User: The target is the lipoyl-binding domain of the probable glycine cleavage system H protein from Natronomonas pharaonis.

Target sequence: VVRVGITDFAQDELGDIVFVELPSVGDRIEHEAEFGVIESIKAVSDLYAPVSGEVVAVNDDLEDAPELVNDDPFGDGWLLEVE

Starting antibody Fv, heavy (HC) and light (LC) chains: VH: QVQLVQSGAEVKKPGASVKVSCKASGYTSTNLLIHWVRQAPGQGLEWMGWILFHRGLTNYAQKVQGRVTMTADTSTSTAYMDLRSLRSDDTAVYYCARRRKRIWLDVWGQGTTVTVSS VL: DIVMTQTPLSLSVTPGQPASISCKSSQSLQSKYKRKYVYWYLQKPGQPPQLLIYEVSNRFSGVPDRFSGSGSGTDFTLKISRVEAEDVGIYYCMQALALPPTFGQGTKVEIK

A model of the two together, with the target as the first chain:
């Protein structure tokens, strides 16, 4: 199981995050393909998968606290988990 | 169940400022986006910007950048749009509207008519 | 900015007859993640706009089933299967894929 988050470089360019859209549990993502959307005050950007696999968990906290993606990217700001 | 109630009509001279209020009721989310959209007489809808209510973060349309300030007062559940250096082509009905996650502009205020004339 | 172009700009319909409104974007609004970024609004005379269709094809709460939306890529359509007197007003499409969100110029629907 691999936990996926956003890189420091990507979060710096995105600014303050206001919305995150992620795939559902059971969906398959493919390495370097788009798997979700991140919206900031400045821009809407696609998220690209760092690995291939089946989504086994999604961070439900991002619905009400999307800023965690930037504020705690290696902790509570995780996006999804993949097998 | 959410309602947005706006302040009343304003008549202004060129060069003045106007501040329109938008009081929200029936919401509890910390991720509330309030949009401002205006409509000149006989014309379509023009997006002016948005504010993330509880954090005060804003994005303004390029056409009004530098002349607009959007603010929020969480203690009164009220968003404000302050437009400065008014011109006659700012005459419009100004709406506030909310975005709820992926559902954009599902609740609208009743509109505030701003007339700019010499 | 993404330009949304509506046709026709005006439509006069006999009651009970169908109506169709087209909205074309200046660039593709398609997403691989099934996310859909097109919305339809109705502004009845003297009223603020009200949401009819979200995410291309979903009817908002309380919207009659005679309203339907469809489309993909750059071409989107709102259909009214049987126009009623209460459907009079100006219809707007909007895209929310890219900032700033942008509206079509509007389609005025009247009863003849």
């Amino acid at each position: 199981v691999v936990r996926v988050g956003i890189t420091d470089f990507a979060q710096d360019e995105l600014g303050d995050i206001v919305f995150v859209e992620l795939p559902s549990v059971g969906d398959r993502i493919e390495h370097e393909a788009e798997f979700g959307v991140i919206e900031s005050i400045k821009a809407v950007s696609d998220l690209y998968a760092p690995v291939s696999g089946e989504v086994v968990a999604v961070n439900d906290d991002l619905e009400d606290a999307p800023e965690l993606v930037n504020d705690d990217p290696f902790g509570d700001g995780w996006l999804l988990e993949v097998e | 169940q959410v309602q947005l109630v706006q302040s009343g009509a304003e008549v202004k001279k060129p060069g003045a400022s106007v501040k329109v209020s938008c009081k929200a009721s029936g919401y509890t989310s910390t991720n509330l986006l309030i949009h401002w959209v205006r409509q000149a007489p006989g014309q379509g809808l023009e997006w002016m910007g948005w504010i993330l209510f509880h954090r005060g973060l804003t994005n303004y349309a390029q056409k009004v950048q530098g002349r607009v300030t959007m603010t929020a007062d969480t203690s009164t559940s009220t968003a404000y749009m302050d437009l400065r250096s008014l011109r006659s082509d700012d005459t419009a009905v100004y709406y506030c509207a909310r975005r709820r996650k992926r559902i954009w502009l599902d609740v609208w205020g009743q509109g505030t008519t701003v007339t700019v004339s010499s | 900015d993404i330009v949304m172009t509506q046709t026709p700009l005006s439509l006069s319909v006999t009651p009970g007859q169908p109506a169709s409104i087209s909205c074309k974007s200046s660039q593709s609004l398609q997403s691989k993640y099934k996310r859909k970024y097109v919305y339809w609004y109705l502004q009845k005379p003297g009223q603020p706009p009200q949401l009819l269709i979200y995410e291309v094809s979903n009817r908002f709460s309380g919207v009659p089933d005679r309203f339907s939306g469809s489309g993909s890529g750059t071409d989107f359509t709102l259909k009214i299967s049987r126009v009623e007197a209460e459907d009079v007003g100006i219809y707007y499409c909007m895209q929310a894929l890219a900032l700033p969100p942008t509206f079509g110029q509007g389609t005025k629907v009247e009863i003849k």

Model: All structures and binding effects discussed here are inferred by computation rather than measured.

User: Numbering each chain sequentially, what does serine in place of HC Asn59 do?

Model: The mutant scores level with the parent. The antibody has no reliable placement on the target with either side chain at this CDR-H2 position, so there are no contacts to compare. Asn59 stays.

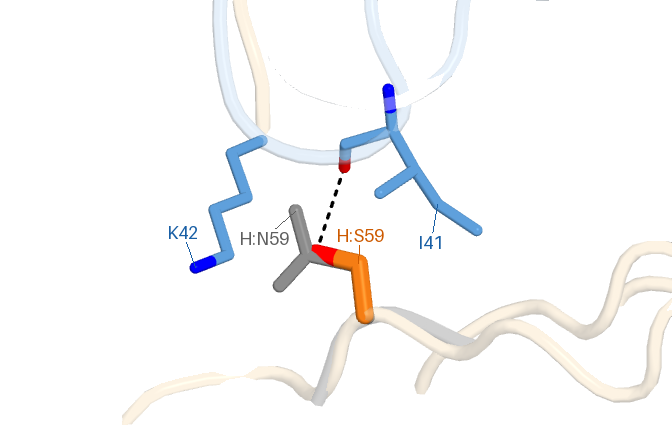
Serine (orange) in place of HC Asn59 (gray), with target Ile41 and Lys42 (blue). Only one of the repeated predictions is pictured each time, with dashes for its possible hydrogen bonds; the text follows the consensus of the predictions, so the two can differ.

User: And leucine in place of LC Arg35?

Model: Predicted binding is essentially unchanged. Trading a charge for a hydrophobic group in CDR-L1 leaves the binding mode unresolved, and the parent stays.

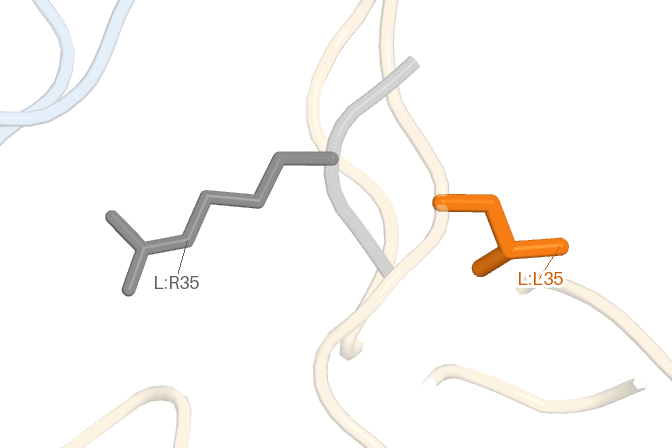
Leucine in place of LC Arg35, with the old binder overlaid on the new pose.

User: What about histidine in place of LC Arg35?

Model: It comes out neither ahead nor behind in the prediction. The complex remains uncertain with this mostly neutral ring, so arginine is retained.

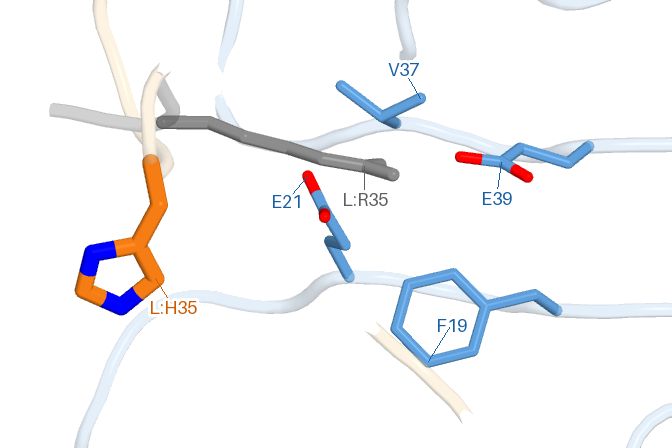
Histidine in place of LC Arg35, with target Phe19, Glu21, Val37 and Glu39.

User: Arginine in place of LC Lys34?

Model: This is predicted to strengthen binding, and the mutant becomes the parent. The antibody now takes up a well-defined position, although the new CDR-L1 arginine only grazes target Glu34. Arginine keeps the charge and offers more hydrogen-bond donors, which may suit an acidic surface, but so faint a contact does not explain the gain.

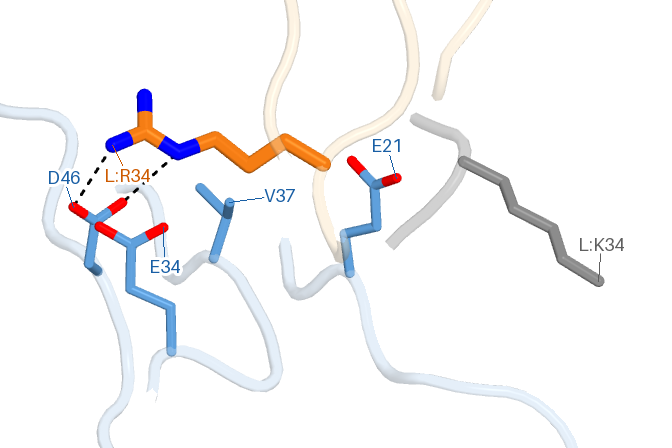
Arginine in place of LC Lys34, old binder overlaid on the new pose, with target Glu21, Glu34, Val37 and Asp46.

User: On this parent, how does leucine in place of LC Arg35 fare?

Model: It scores about the same. Arginine rests against target Glu21, whereas leucine finds no lasting partner, and HC Leu33 loses its contact with target Val18. Arg35 appears to contribute little, but it stays.

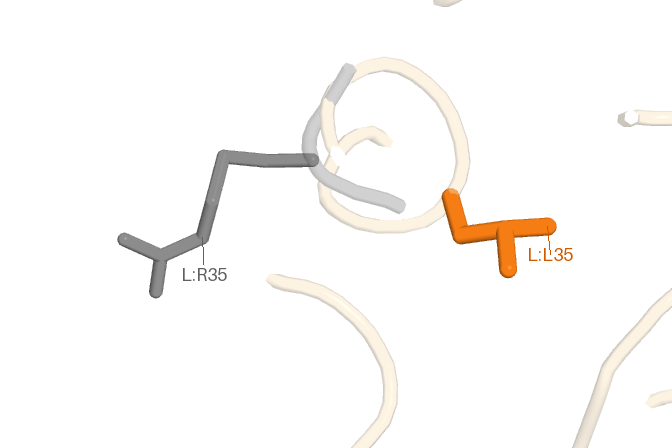
Leucine in place of LC Arg35, with the old binder superposed on the new pose.

User: Leucine in place of LC Ser31?

Model: Affinity is expected to hold steady. The CDR-L1 serine brushes target Glu34, while leucine makes no persistent contact. Nearby, LC Tyr33 gains packing against target Leu22, Pro23 and Gly36, with no apparent net benefit. The parent is kept.

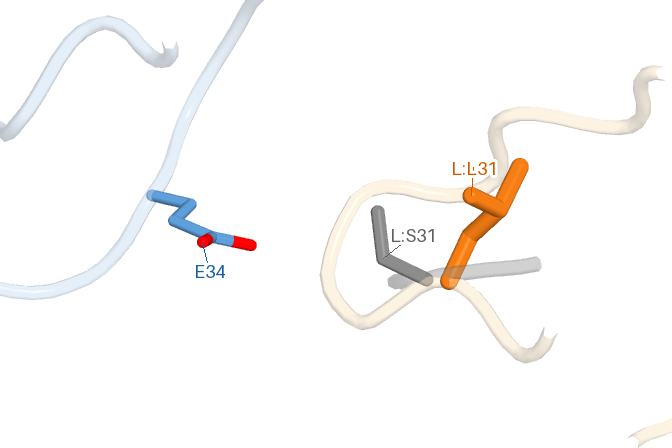
Leucine in place of LC Ser31, with target Glu34.

User: What happens with glutamate in place of HC Arg55?

Model: The mutant is predicted to bind far more weakly. In the parent, this CDR-H2 arginine lies against target Asp16 and forms a salt bridge with it. With glutamate, the antibody no longer has a dependable placement. Losing that charge pairing is the likely cause, perhaps compounded by repulsion between the acids. Arg55 stays.

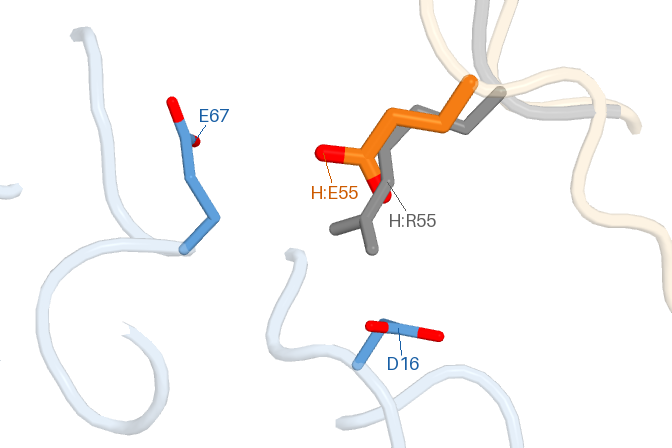
Glutamate in place of HC Arg55, with target Asp16 and Glu67.

User: Histidine in place of HC Lys101?

Model: The prediction is about even. The CDR-H3 lysine contacts target Phe19 and forms a salt bridge with target Glu63. Histidine gives up both interactions, but still touches Glu63 and hydrogen-bonds to its backbone, while HC Arg55 gains a salt bridge to target Asp71. These changes may offset one another. Lysine is retained.

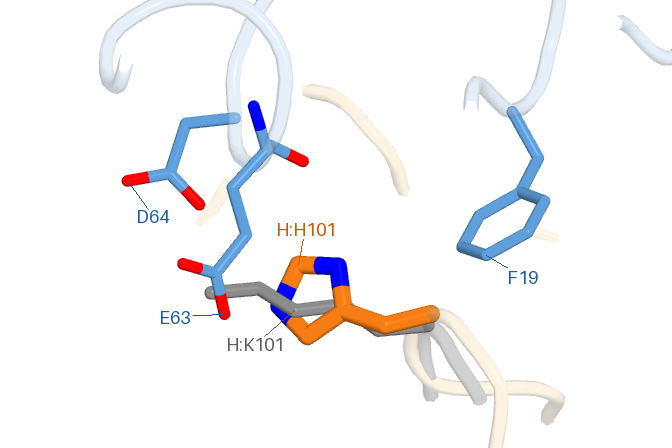
Histidine in place of HC Lys101, with target Phe19, Glu63 and Asp64.

User: How about methionine in place of LC Tyr33?

Model: It scores alongside the parent and is not carried forward. The CDR-L1 tyrosine leans on target Glu34, whereas methionine lies against target Phe35 and Gly36. LC Lys32 takes over the Glu34 contact, and HC Leu33 loses its packing with target Val18. The contacts seem to be redistributed without improving.

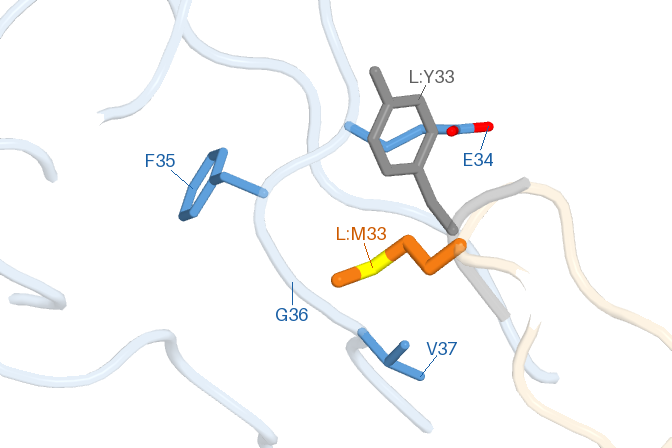
Methionine in place of LC Tyr33, old binder overlaid on the new pose, with target Glu34 through Val37.

User: Tyrosine in place of HC Arg55?

Model: This is expected to reduce affinity sharply, so arginine stays. Tyrosine cannot reproduce the salt bridge to target Asp16, and the binding mode becomes uncertain. Since a neutral ring and an acid both fall far behind, the loss of arginine itself probably matters, even without added repulsion.

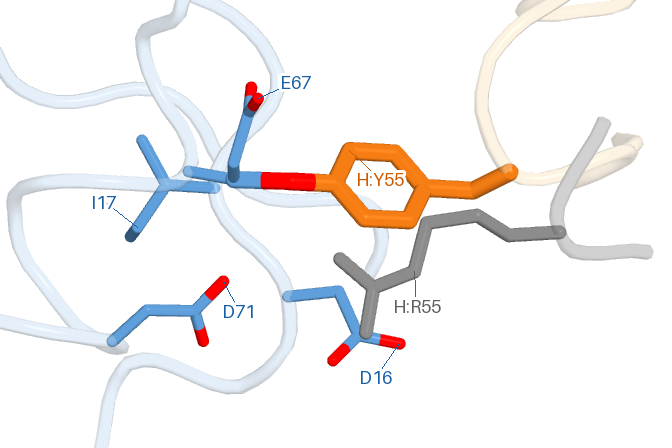
Tyrosine in place of HC Arg55, with target Asp16, Ile17, Glu67 and Asp71.

User: Phenylalanine in place of HC Leu52?

Model: Predicted binding hardly moves. The CDR-H2 leucine only skims target Val18 and Ile41, while the larger ring settles against Val18. Meanwhile, HC Asn31 trades a hydrogen bond to the target backbone at Val18 for one at Glu63. The closer packing brings no evident advantage, and leucine remains.

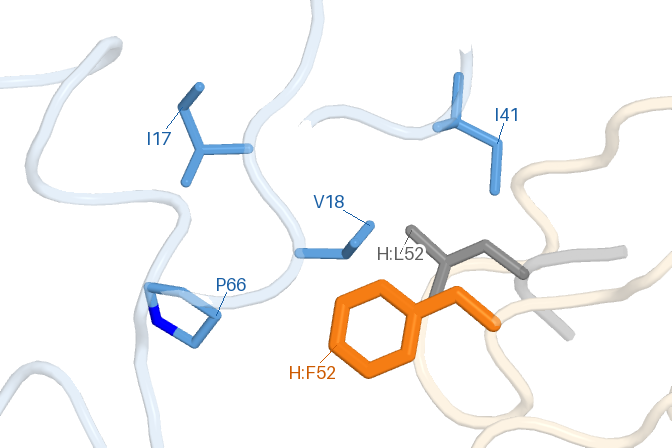
Phenylalanine in place of HC Leu52, with target Ile17, Val18, Ile41 and Pro66.

User: And asparagine in place of HC Thr58?

Model: The two come out roughly tied in the prediction. The CDR-H2 threonine has a glancing contact with target Ile41, and asparagine has no stable one. Elsewhere, LC Lys32 meets target Glu34 and LC Tyr33 hydrogen-bonds to the backbone of target Phe35. The parent is unchanged.

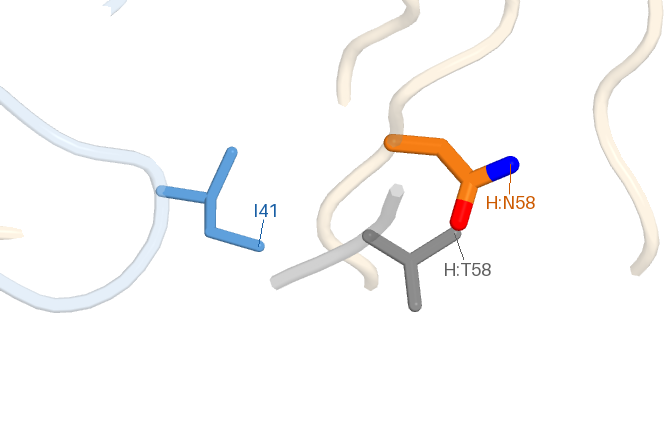
Asparagine in place of HC Thr58, with target Ile41.

User: What does phenylalanine in place of HC Leu33 do?

Model: This mutant is predicted to bind more tightly and becomes the parent. Both side chains reach from CDR-H1 to target Val18, but now HC Trp50 packs there too. HC Arg55 shifts its salt bridge from target Asp16 to Glu67, and LC Arg34 comes against target Asp46. The larger ring may improve the hydrophobic fit around Val18, though the rearranged charges could also contribute.

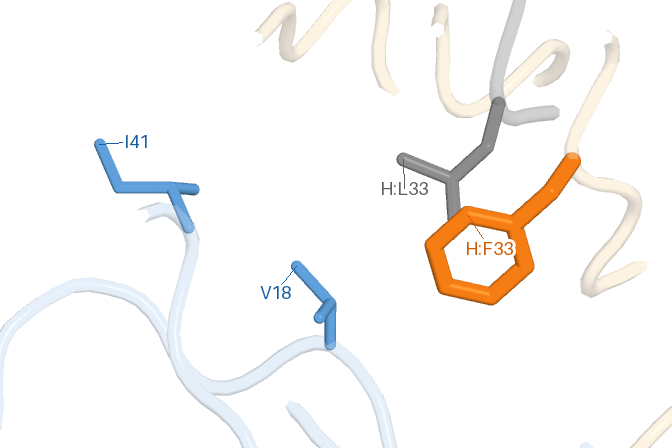
Phenylalanine in place of HC Leu33, with target Val18 and Ile41.

User: Tyrosine in place of HC Leu57?

Model: It scores far below the parent. The CDR-H2 leucine fits against target Asp16 and Ile41, and with tyrosine the complex loses its clear arrangement. A longer, rigid ring with a polar tip may be hard to accommodate there. Leucine is kept.

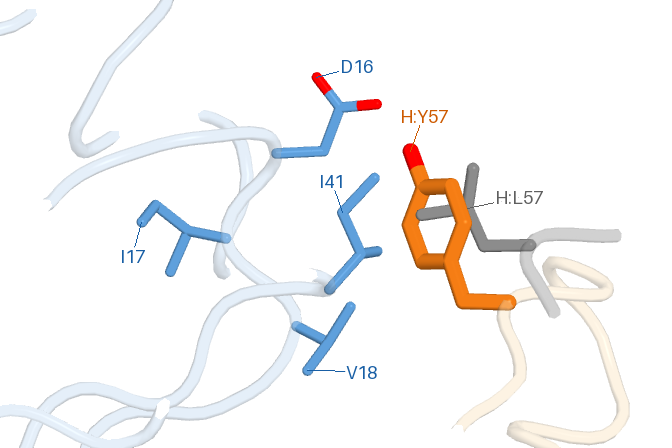
Tyrosine in place of HC Leu57, with target Asp16, Ile17, Val18 and Ile41.

User: Arginine in place of LC Tyr37?

Model: The mutation is expected to enhance affinity greatly, and it is carried forward. The CDR-L1 tyrosine hydrogen-bonds to target Glu21, whereas arginine forms salt bridges with target Glu21 and Glu39. LC Arg34 also moves its packing from target Asp46 to Val37. The gain plausibly comes from placing a positive group where it can pair with both acids.

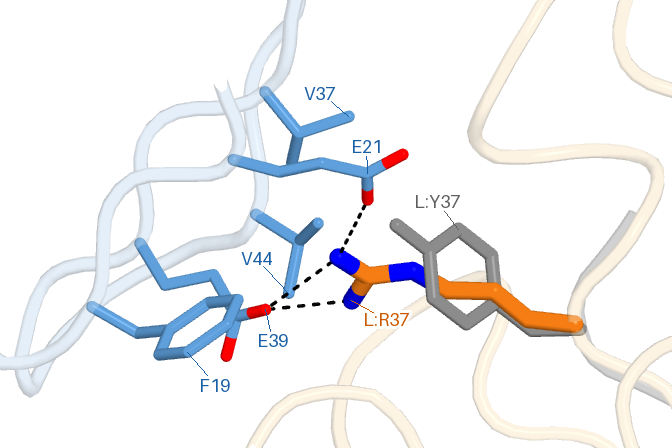
Arginine in place of LC Tyr37, with target Phe19, Glu21, Val37, Glu39 and Val44.

User: Phenylalanine in place of LC Tyr33?

Model: No real change in affinity is predicted. Both rings lie along target Glu34, Phe35 and Gly36, which suggests that the hydroxyl is dispensable. Tyrosine stays.

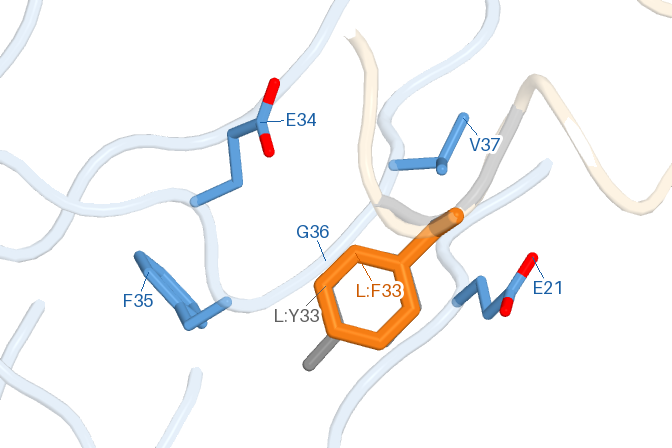
Phenylalanine in place of LC Tyr33, with target Glu21 and Glu34 through Val37.

User: Tryptophan in place of HC Thr58?

Model: It scores on a par with the parent, which is retained. Despite its size, tryptophan only grazes target Ile41, as threonine does. Together with the asparagine mutant, this suggests a position at the margin of the interface.

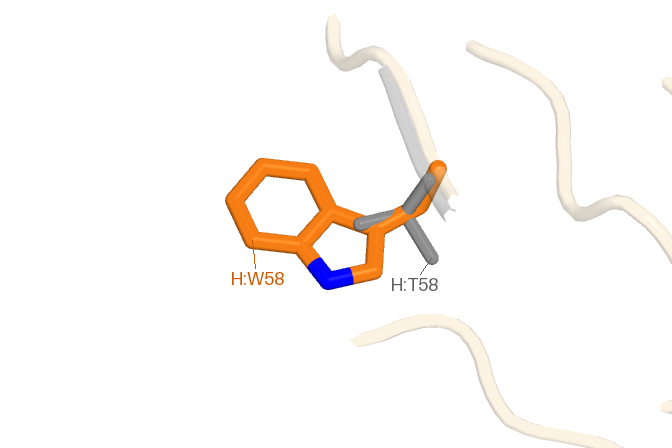
Tryptophan in place of HC Thr58.

User: Which design comes out best overall?

Model: The one combining HC Phe33, LC Arg34 and LC Arg37, which is predicted to bind far more tightly than the starting antibody.

Its sequence: VH: QVQLVQSGAEVKKPGASVKVSCKASGYTSTNLFIHWVRQAPGQGLEWMGWILFHRGLTNYAQKVQGRVTMTADTSTSTAYMDLRSLRSDDTAVYYCARRRKRIWLDVWGQGTTVTVSS VL: DIVMTQTPLSLSVTPGQPASISCKSSQSLQSKYRRKRVYWYLQKPGQPPQLLIYEVSNRFSGVPDRFSGSGSGTDFTLKISRVEAEDVGIYYCMQALALPPTFGQGTKVEIK

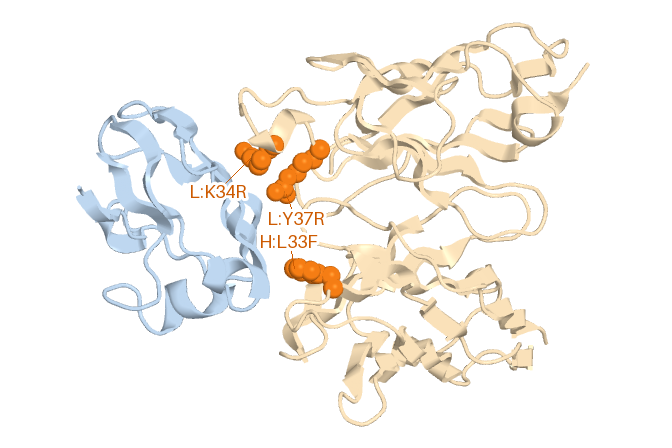
The final complex, with the target pale blue, the binder pale orange and the side chains that differ from the start as orange spheres.

User: What does this target want from a binder?

Model: The predictions favor well-placed positive charges, especially arginine, facing its acidic residues. On the target's strands, Glu21 and Glu39 both pair with LC Arg37, joined by HC Arg102 at Glu21 and HC Arg99 at Glu39. In the final model, LC Arg34 forms a salt bridge with target Asp46 and hydrogen-bonds to the backbone of target Val44, and arginine is preferred to lysine at that position. On the target's helical stretch, Glu67 pairs with HC Arg55 and Glu63 with HC Lys101. Not every charge is needed, since histidine at HC 101 and leucine at LC 35 make little difference.

They also favor fitted hydrophobic side chains over target Val18 and Ile41. HC Phe33, Trp50 and Leu52 cover Val18, while HC Trp50 and Leu57 meet Ile41. Small polar residues, HC Ser29, Thr30 and Asn31, add hydrogen bonds around target Glu63 and Asp64, although no mutant tests them.

The changes to avoid are an acid or a neutral aromatic in place of HC Arg55, and a ring as bulky as tyrosine in place of HC Leu57. HC 52, HC 58, LC 31 and LC 33 tolerate the replacements tried, but show no predicted gain from them.